The target was a RelE/ParE family toxin from a type II toxin-antitoxin system of Lachnospiraceae. Its site combined a helical face, including R17, L20, D21, L32, R33, I35, M36 and E39, with a strand carrying V4, D5 and F6 and the nearby loop residues M1 and H8. All structures and binding effects here were computed, and none was measured.

Target sequence: MLNVDFYHKSNGECSVREYLDSLTPKLRTKMLRSIMLLEEFGTGLRMPYSGAIGDGIFELRSIVGNDITRVLYFFVEGNTAILTNGFTKKTQKTPAGKIKKANLYRTDYYMKNNSKE

Starting 70-residue minibinder: GKSREEKIIEYLEEFLKVLGIRPGTSEDLLVELFRATYEEFAKEKPELKKYSEEKLEEILRKIQEERRKR

Computed backbone of the complex, before any changes:
Amino acid sequence: MLNVDFYHKSNGECSVREYLDSLTPKLRTKMLRSIMLLEEFGTGLRMPYSGAIGDGIFELRSIVGNDITRVLYFFVEGNTAILTNGFTKKTQKTPAGKIKKANLYRTDYYMKNNSKE
Amino acid sequence: GKSREEKIIEYLEEFLKVLGIRPGTSEDLLVELFRATYEEFAKEKPELKKYSEEKLEEILRKIQEERRKR
Repeated sequence: MLNVDFYHKSNGECSVREYLDSLTPKLRTKMLRSIMLLEEFGTGLRMPYSGAIGDGIFELRSIVGNDITRVLYFFVEGNTAILTNGFTKKTQKTPAGKIKKANLYRTDYYMKNNSKE
Repeated sequence: GKSREEKIIEYLEEFLKVLGIRPGTSEDLLVELFRATYEEFAKEKPELKKYSEEKLEEILRKIQEERRKR
């Protein structure tokens, strides 16, 4: 089993929570179920539920049909994945700005947890 | 009878069991799952509505924290 945590900014804000809260109840429930699958299957979770998008960043997808929601994440030591940010897909490609934000949050995560380098 | 607080704890423990939430599940995920399912869950447990959702989340976090210590 994989531990799944949400990235929190230094001021306590959580981009993933804000994203989930912005979704309709149906879309929010579908993404929450995908997050539970990530917790259950860990690195065994594969397409279509998850895909690598480069540089150690992964994209989690909703588990059903007309899903348009995505959450980005990365793995850390201690059998843990950190969810960084979410977005609603408008094109086939993950927006470059969302990837840059995920990398920014990952860098910040490691800076705050420098004993785990 | 059981006190109102004891009933609420039992209901929230039932919530954890029914959804298959493990002690290792993060508090963030736990809270989001509770928020997403609270209306449906509370229909069967009207006593929960005597507490604010914020208070219920606080109790749920404490239950989860104690489960992790076991």

The starting binder engaged mainly through its second helix. Its L29 and L33 lay against the target's I35, L32 and M36, its D28 and E32 met the target's F6, and its R35 formed a salt bridge with the target's D21. Each mutant was made from, and compared with, the best design so far, called the current lead.

The first mutant combined L19M and L29H, and its predicted affinity was severely compromised. Binder L19, in the first helix, had only grazed the target's M36, while L29 had packed against the target's I35. No reliable pose emerged. A polar histidine may have suited that greasy spot poorly, but the two swaps could not be separated.

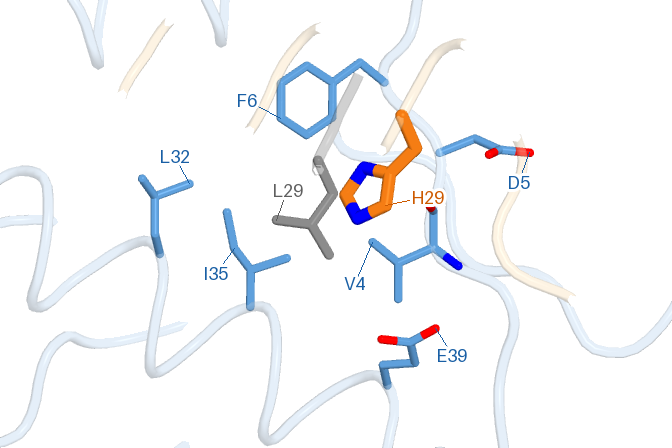
L29H near the target's F6, L32 and I35, with the old side chain gray, the new one orange and target residues blue. Throughout, dashed lines are the polar contacts of just the one model drawn; a bond that most other predictions lack is treated as absent in the text.

Introducing D28K and R35I lowered predicted affinity sharply. Binder D28 had rested on the target's F6 and hydrogen-bonded to its H8, and binder R35 had paired with the target's D21. The swaps reversed one charge and removed another, plausibly costing both polar links, and the binder could not be placed with confidence.

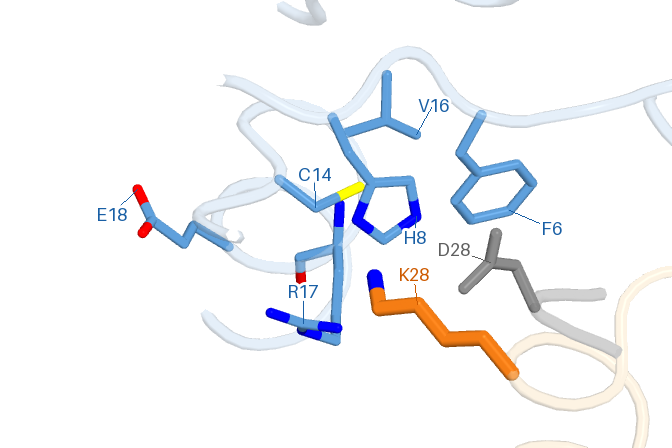
D28K laid onto the earlier design's pose, near the target's F6, H8 and R17.

With E32L and A36F, the binder was expected to bind far less strongly. Binder E32 had packed on the target's F6 and L20, despite the like charge of D21 nearby, and binder A36 had just brushed the target's L32. Extra hydrophobic surface gave no dependable complex, perhaps because phenylalanine was too bulky for the alanine's place.

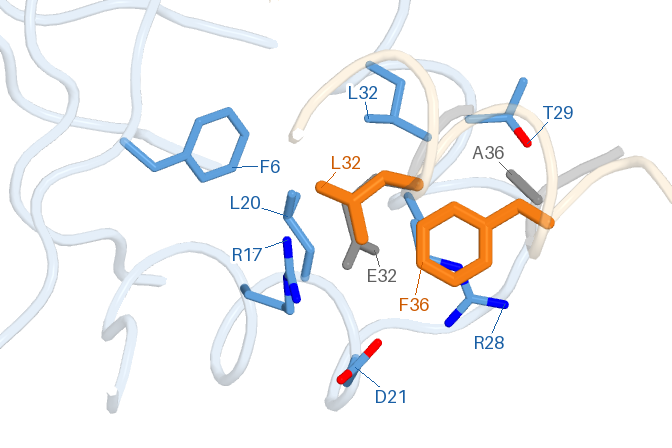
E32L and A36F near the target's F6, L20, D21 and L32.

Predicted affinity improved with T37S, and this mutant became the current lead. Neither threonine nor serine at this second-helix position held a steady contact with the target. Elsewhere, binder E32 gained packing against the target's R17, and binder R35 now sat near that same arginine. Losing a methyl group may have let the helix settle differently, though the contacts offered no direct explanation.

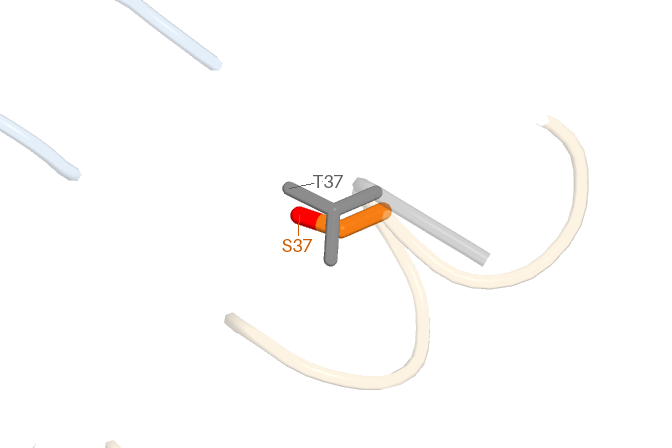
T37S, with no target residue close enough to be drawn.

Introducing D28K alone lowered predicted affinity. In the current lead, binder D28 hydrogen-bonded to the target's H8 and to the backbone of its F6, while lying near the negative D5. Lysine might have complemented D5, but it cannot accept hydrogen bonds as aspartate does, and the model found no convincing pose.

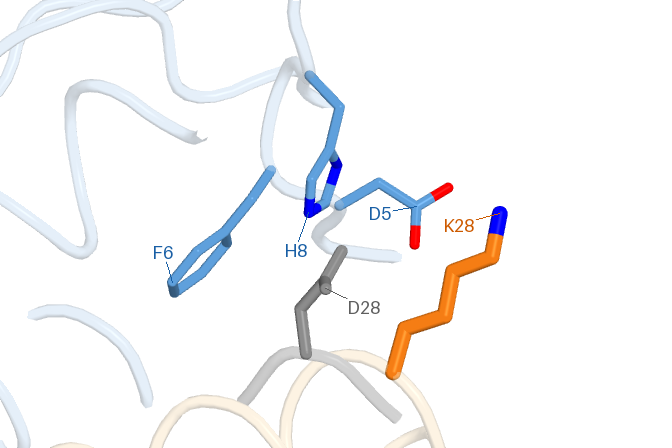
D28K beside the target's D5, F6 and H8.

Edited by L29Y and A36Q, the binder was predicted to bind much less strongly. Its L29 had sat on the target's I35, and its A36 had lightly touched the target's R28 and L32. Both replacements were larger and more polar, so crowding was a possible reason that the pose became uncertain.

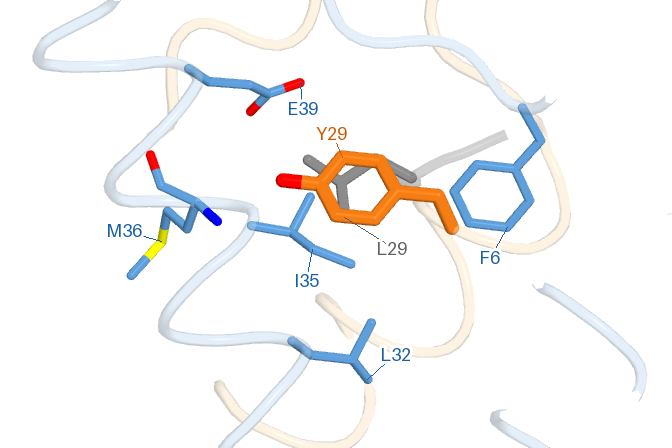
L29Y among the target's F6, L32, I35 and M36.

For E39N, predicted affinity was essentially unaltered, and the current lead stayed. Binder position 39, further along the second helix, made no lasting target contact as either glutamate or asparagine. Its charge seemed to matter little in this design.

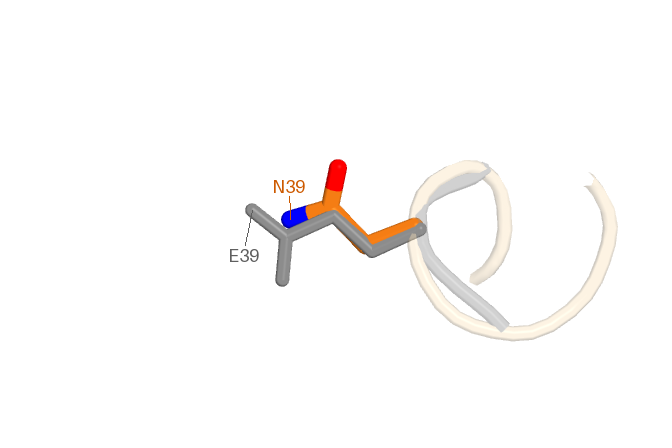
E39N, with no target residue near enough to be shown.

Introducing D28F and R35I greatly reduced predicted affinity and left no trustworthy pose. Phenylalanine could not reproduce the hydrogen bonds from binder D28 to the target's F6 and H8. Isoleucine removed a likely repulsion between binder R35 and the target's R17, but any such relief did not save the pair.

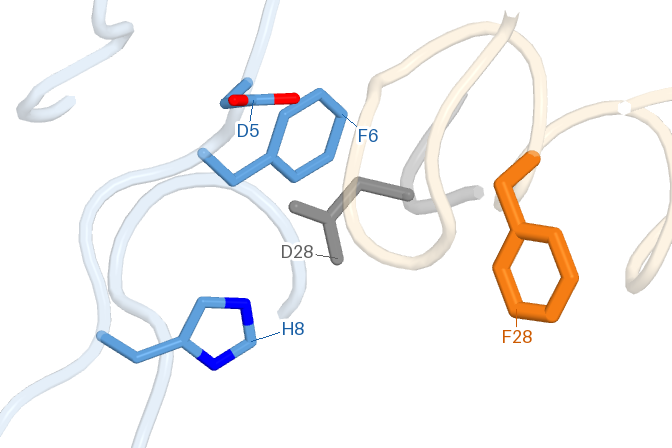
D28F overlaid on the earlier design's pose, beside the target's D5, F6 and H8.

With L29P, the binder was expected to bind far more weakly. The leucine that had packed on the target's I35 gave way to a short ring with no backbone amide hydrogen. Lost packing and a distorted second helix could each explain why no clear binding mode remained.

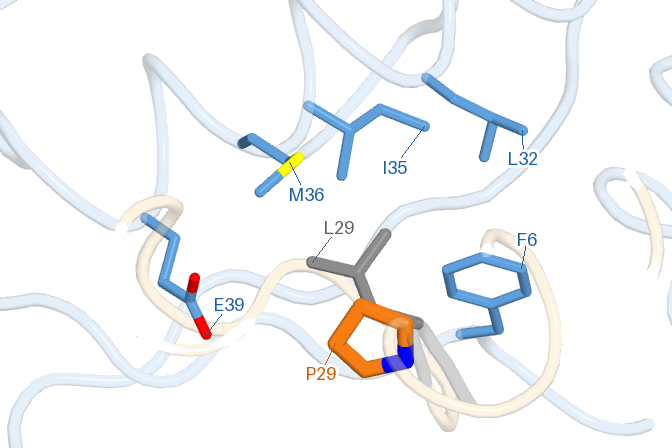
L29P placed on the earlier design's pose, near the target's L32, I35 and M36.

Predicted affinity for L19V was about unchanged, and the swap was not kept. Binder L19 had only skimmed the target's M36, whereas valine packed against it. The position apparently tolerated a smaller branched side chain, but the firmer contact brought no clear benefit.

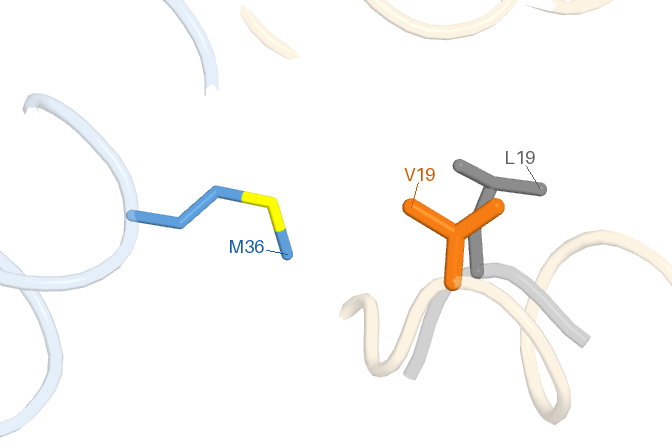
L19V next to the target's M36.

Introducing L29M and L33V cut predicted affinity steeply. These binder leucines had covered the target's hydrophobic patch, L29 on I35 and L33 on L32 and M36. Both swaps kept the nonpolar character, yet no secure pose was found. Side-chain shape may have mattered, as may valine's weaker preference for helices.

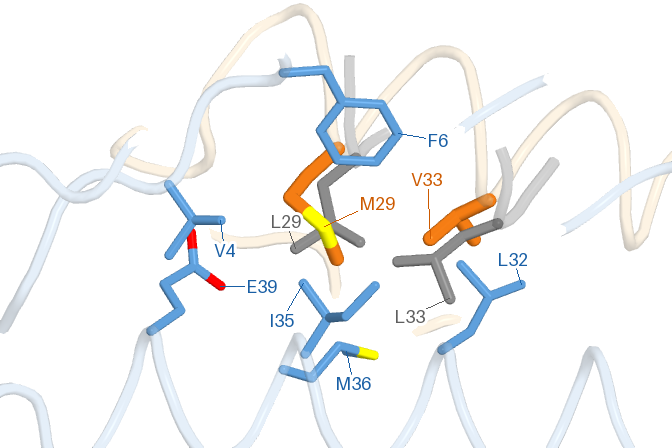
L29M and L33V facing the target's L32, I35 and M36.

Edited by L19I, D28M and L33A, the binder was predicted to bind far more strongly, and all three swaps passed into the current lead. Binder M28 traded the aspartate's hydrogen bonds for packing on the target's V4 and F6, and no longer put a negative charge near D5. Binder A33 only grazed the target's L32 and M36, where leucine had packed.

The contacts also shifted around them. Binder V18 and I19 made backbone hydrogen bonds to the target's R33, and binder I21 and T25 settled on its M36. Binder R22 left the target's M1, and T25 left its E39. The small alanine may have made room for this rearrangement, but no single swap could be credited.

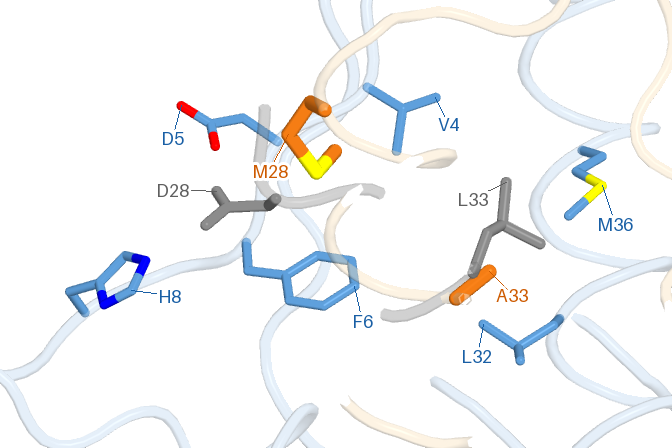
D28M and L33A near the target's V4, F6, L32 and M36.

Predicted affinity was compromised by R67L. This position in the binder's fourth helix had no steady target contact before or after, so the contacts did not explain the loss.

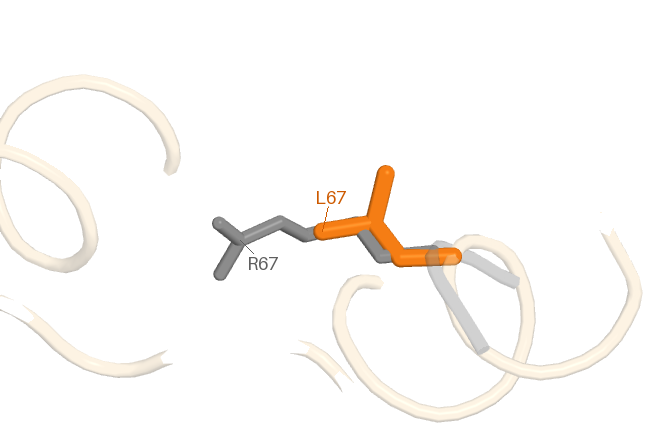
R67L, with no target residue within drawing range.

Introducing M28K lowered predicted affinity by a wide margin. Binder K28 formed a salt bridge with the target's D5 but gave up methionine's packing on V4 and F6. Binder L29 gained contact with the target's F6, and A33 with its L32, while binder R35 lost the salt bridge to the target's D21 that it had in the current lead. The new ion pair seemingly did not repay those losses.

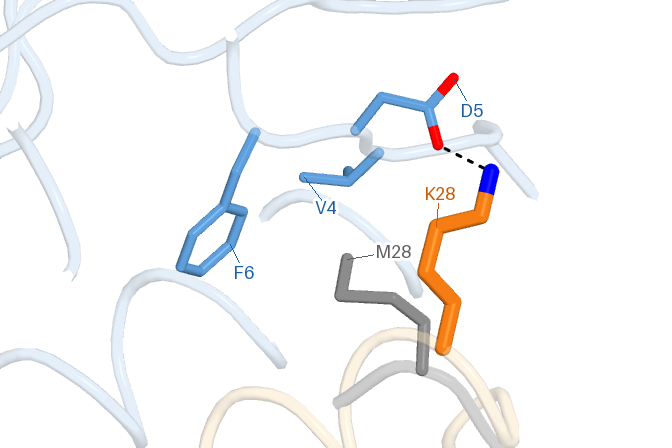
M28K beside the target's V4, D5 and F6.

With M28K and E39N together, the binder was expected to bind more strongly, and this mutant became the current lead. Binder K28 both packed on and formed a salt bridge with the target's D5. Binder R35 again lost the target's D21, but binder N39 now touched and hydrogen-bonded to it, where glutamate had made no stable contact. Binder I19 and A33 gained packing on the target's L32, and binder A36 moved from its R28 to its L20.

Only E39N separated this mutant from the previous one, so that swap accounted for the recovery. A neutral amide probably could approach the acidic D21 where glutamate would be repelled. Since E39N had made little difference earlier, its value appeared to depend on the surrounding sequence.

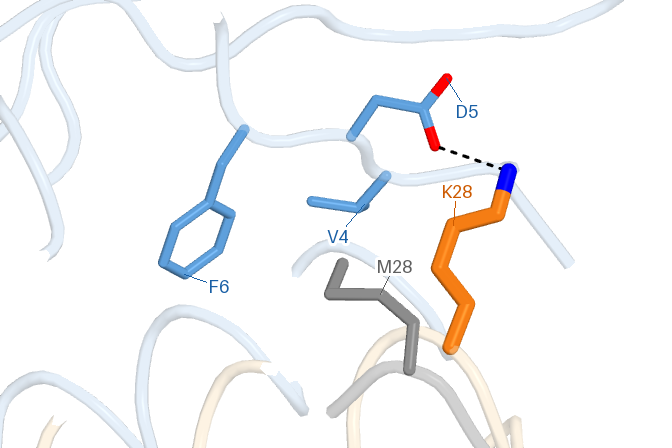
M28K in the double mutant, near the target's V4, D5 and F6.

For V18D, predicted affinity was roughly unaltered, and the current lead was retained. Binder position 18, in the first helix, kept its hydrogen bond to the target's R33. That bond used the backbone, which likely explained why such different side chains served equally.

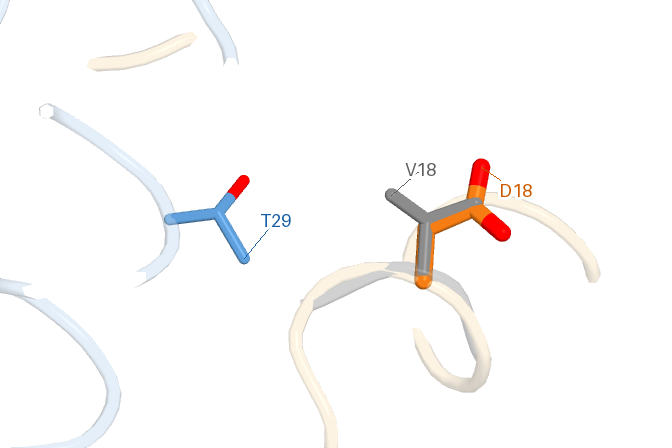
V18D near the target's T29.

The best design overall was the mutant that added M28K and E39N. It differed from the start by L19I, D28K, L33A, T37S and E39N, and had a confidently modelled interface and far better predicted binding.

Final sequence: GKSREEKIIEYLEEFLKVIGIRPGTSEKLLVEAFRASYNEFAKEKPELKKYSEEKLEEILRKIQEERRKR

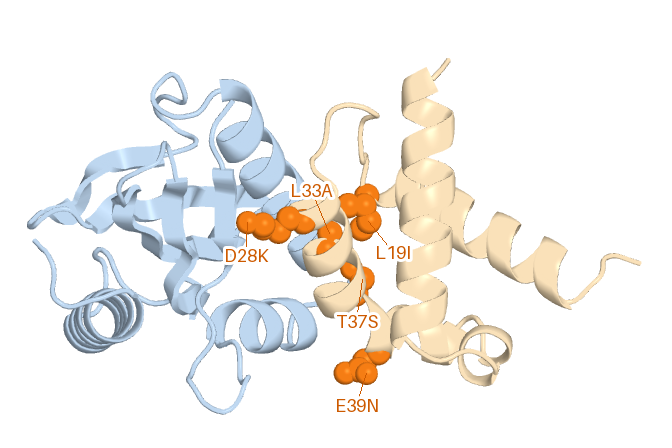
The whole final complex, with the target pale blue, the binder pale orange and side chains that differ from the start as orange spheres.

For this target, the predictions favored a hydrophobic center with matched polar edges. Binder L29 finally packed against the target's F6, I35, M36 and E39, and every mutant replacing it fared much worse, although only proline was tested alone. Around it, the favored design had small alanines at binder positions 33 and 36 against the target's L32 and L20, and binder I19 and I21 on the target's L32 and M36. Backbone bonds from binder positions 18 and 19 held the target's R33, while binder R22 paired with the target's E40 and binder S26 hydrogen-bonded to its E39.

At binder position 28, the predictions favored methionine on the target's V4 and F6, or lysine on its D5 when binder N39 could engage its D21. Serine was preferred at binder position 37, and arginine at 67. They argued against K28 without N39 and, less firmly because those swaps came in pairs, against bulk at position 36 or isoleucine at 35.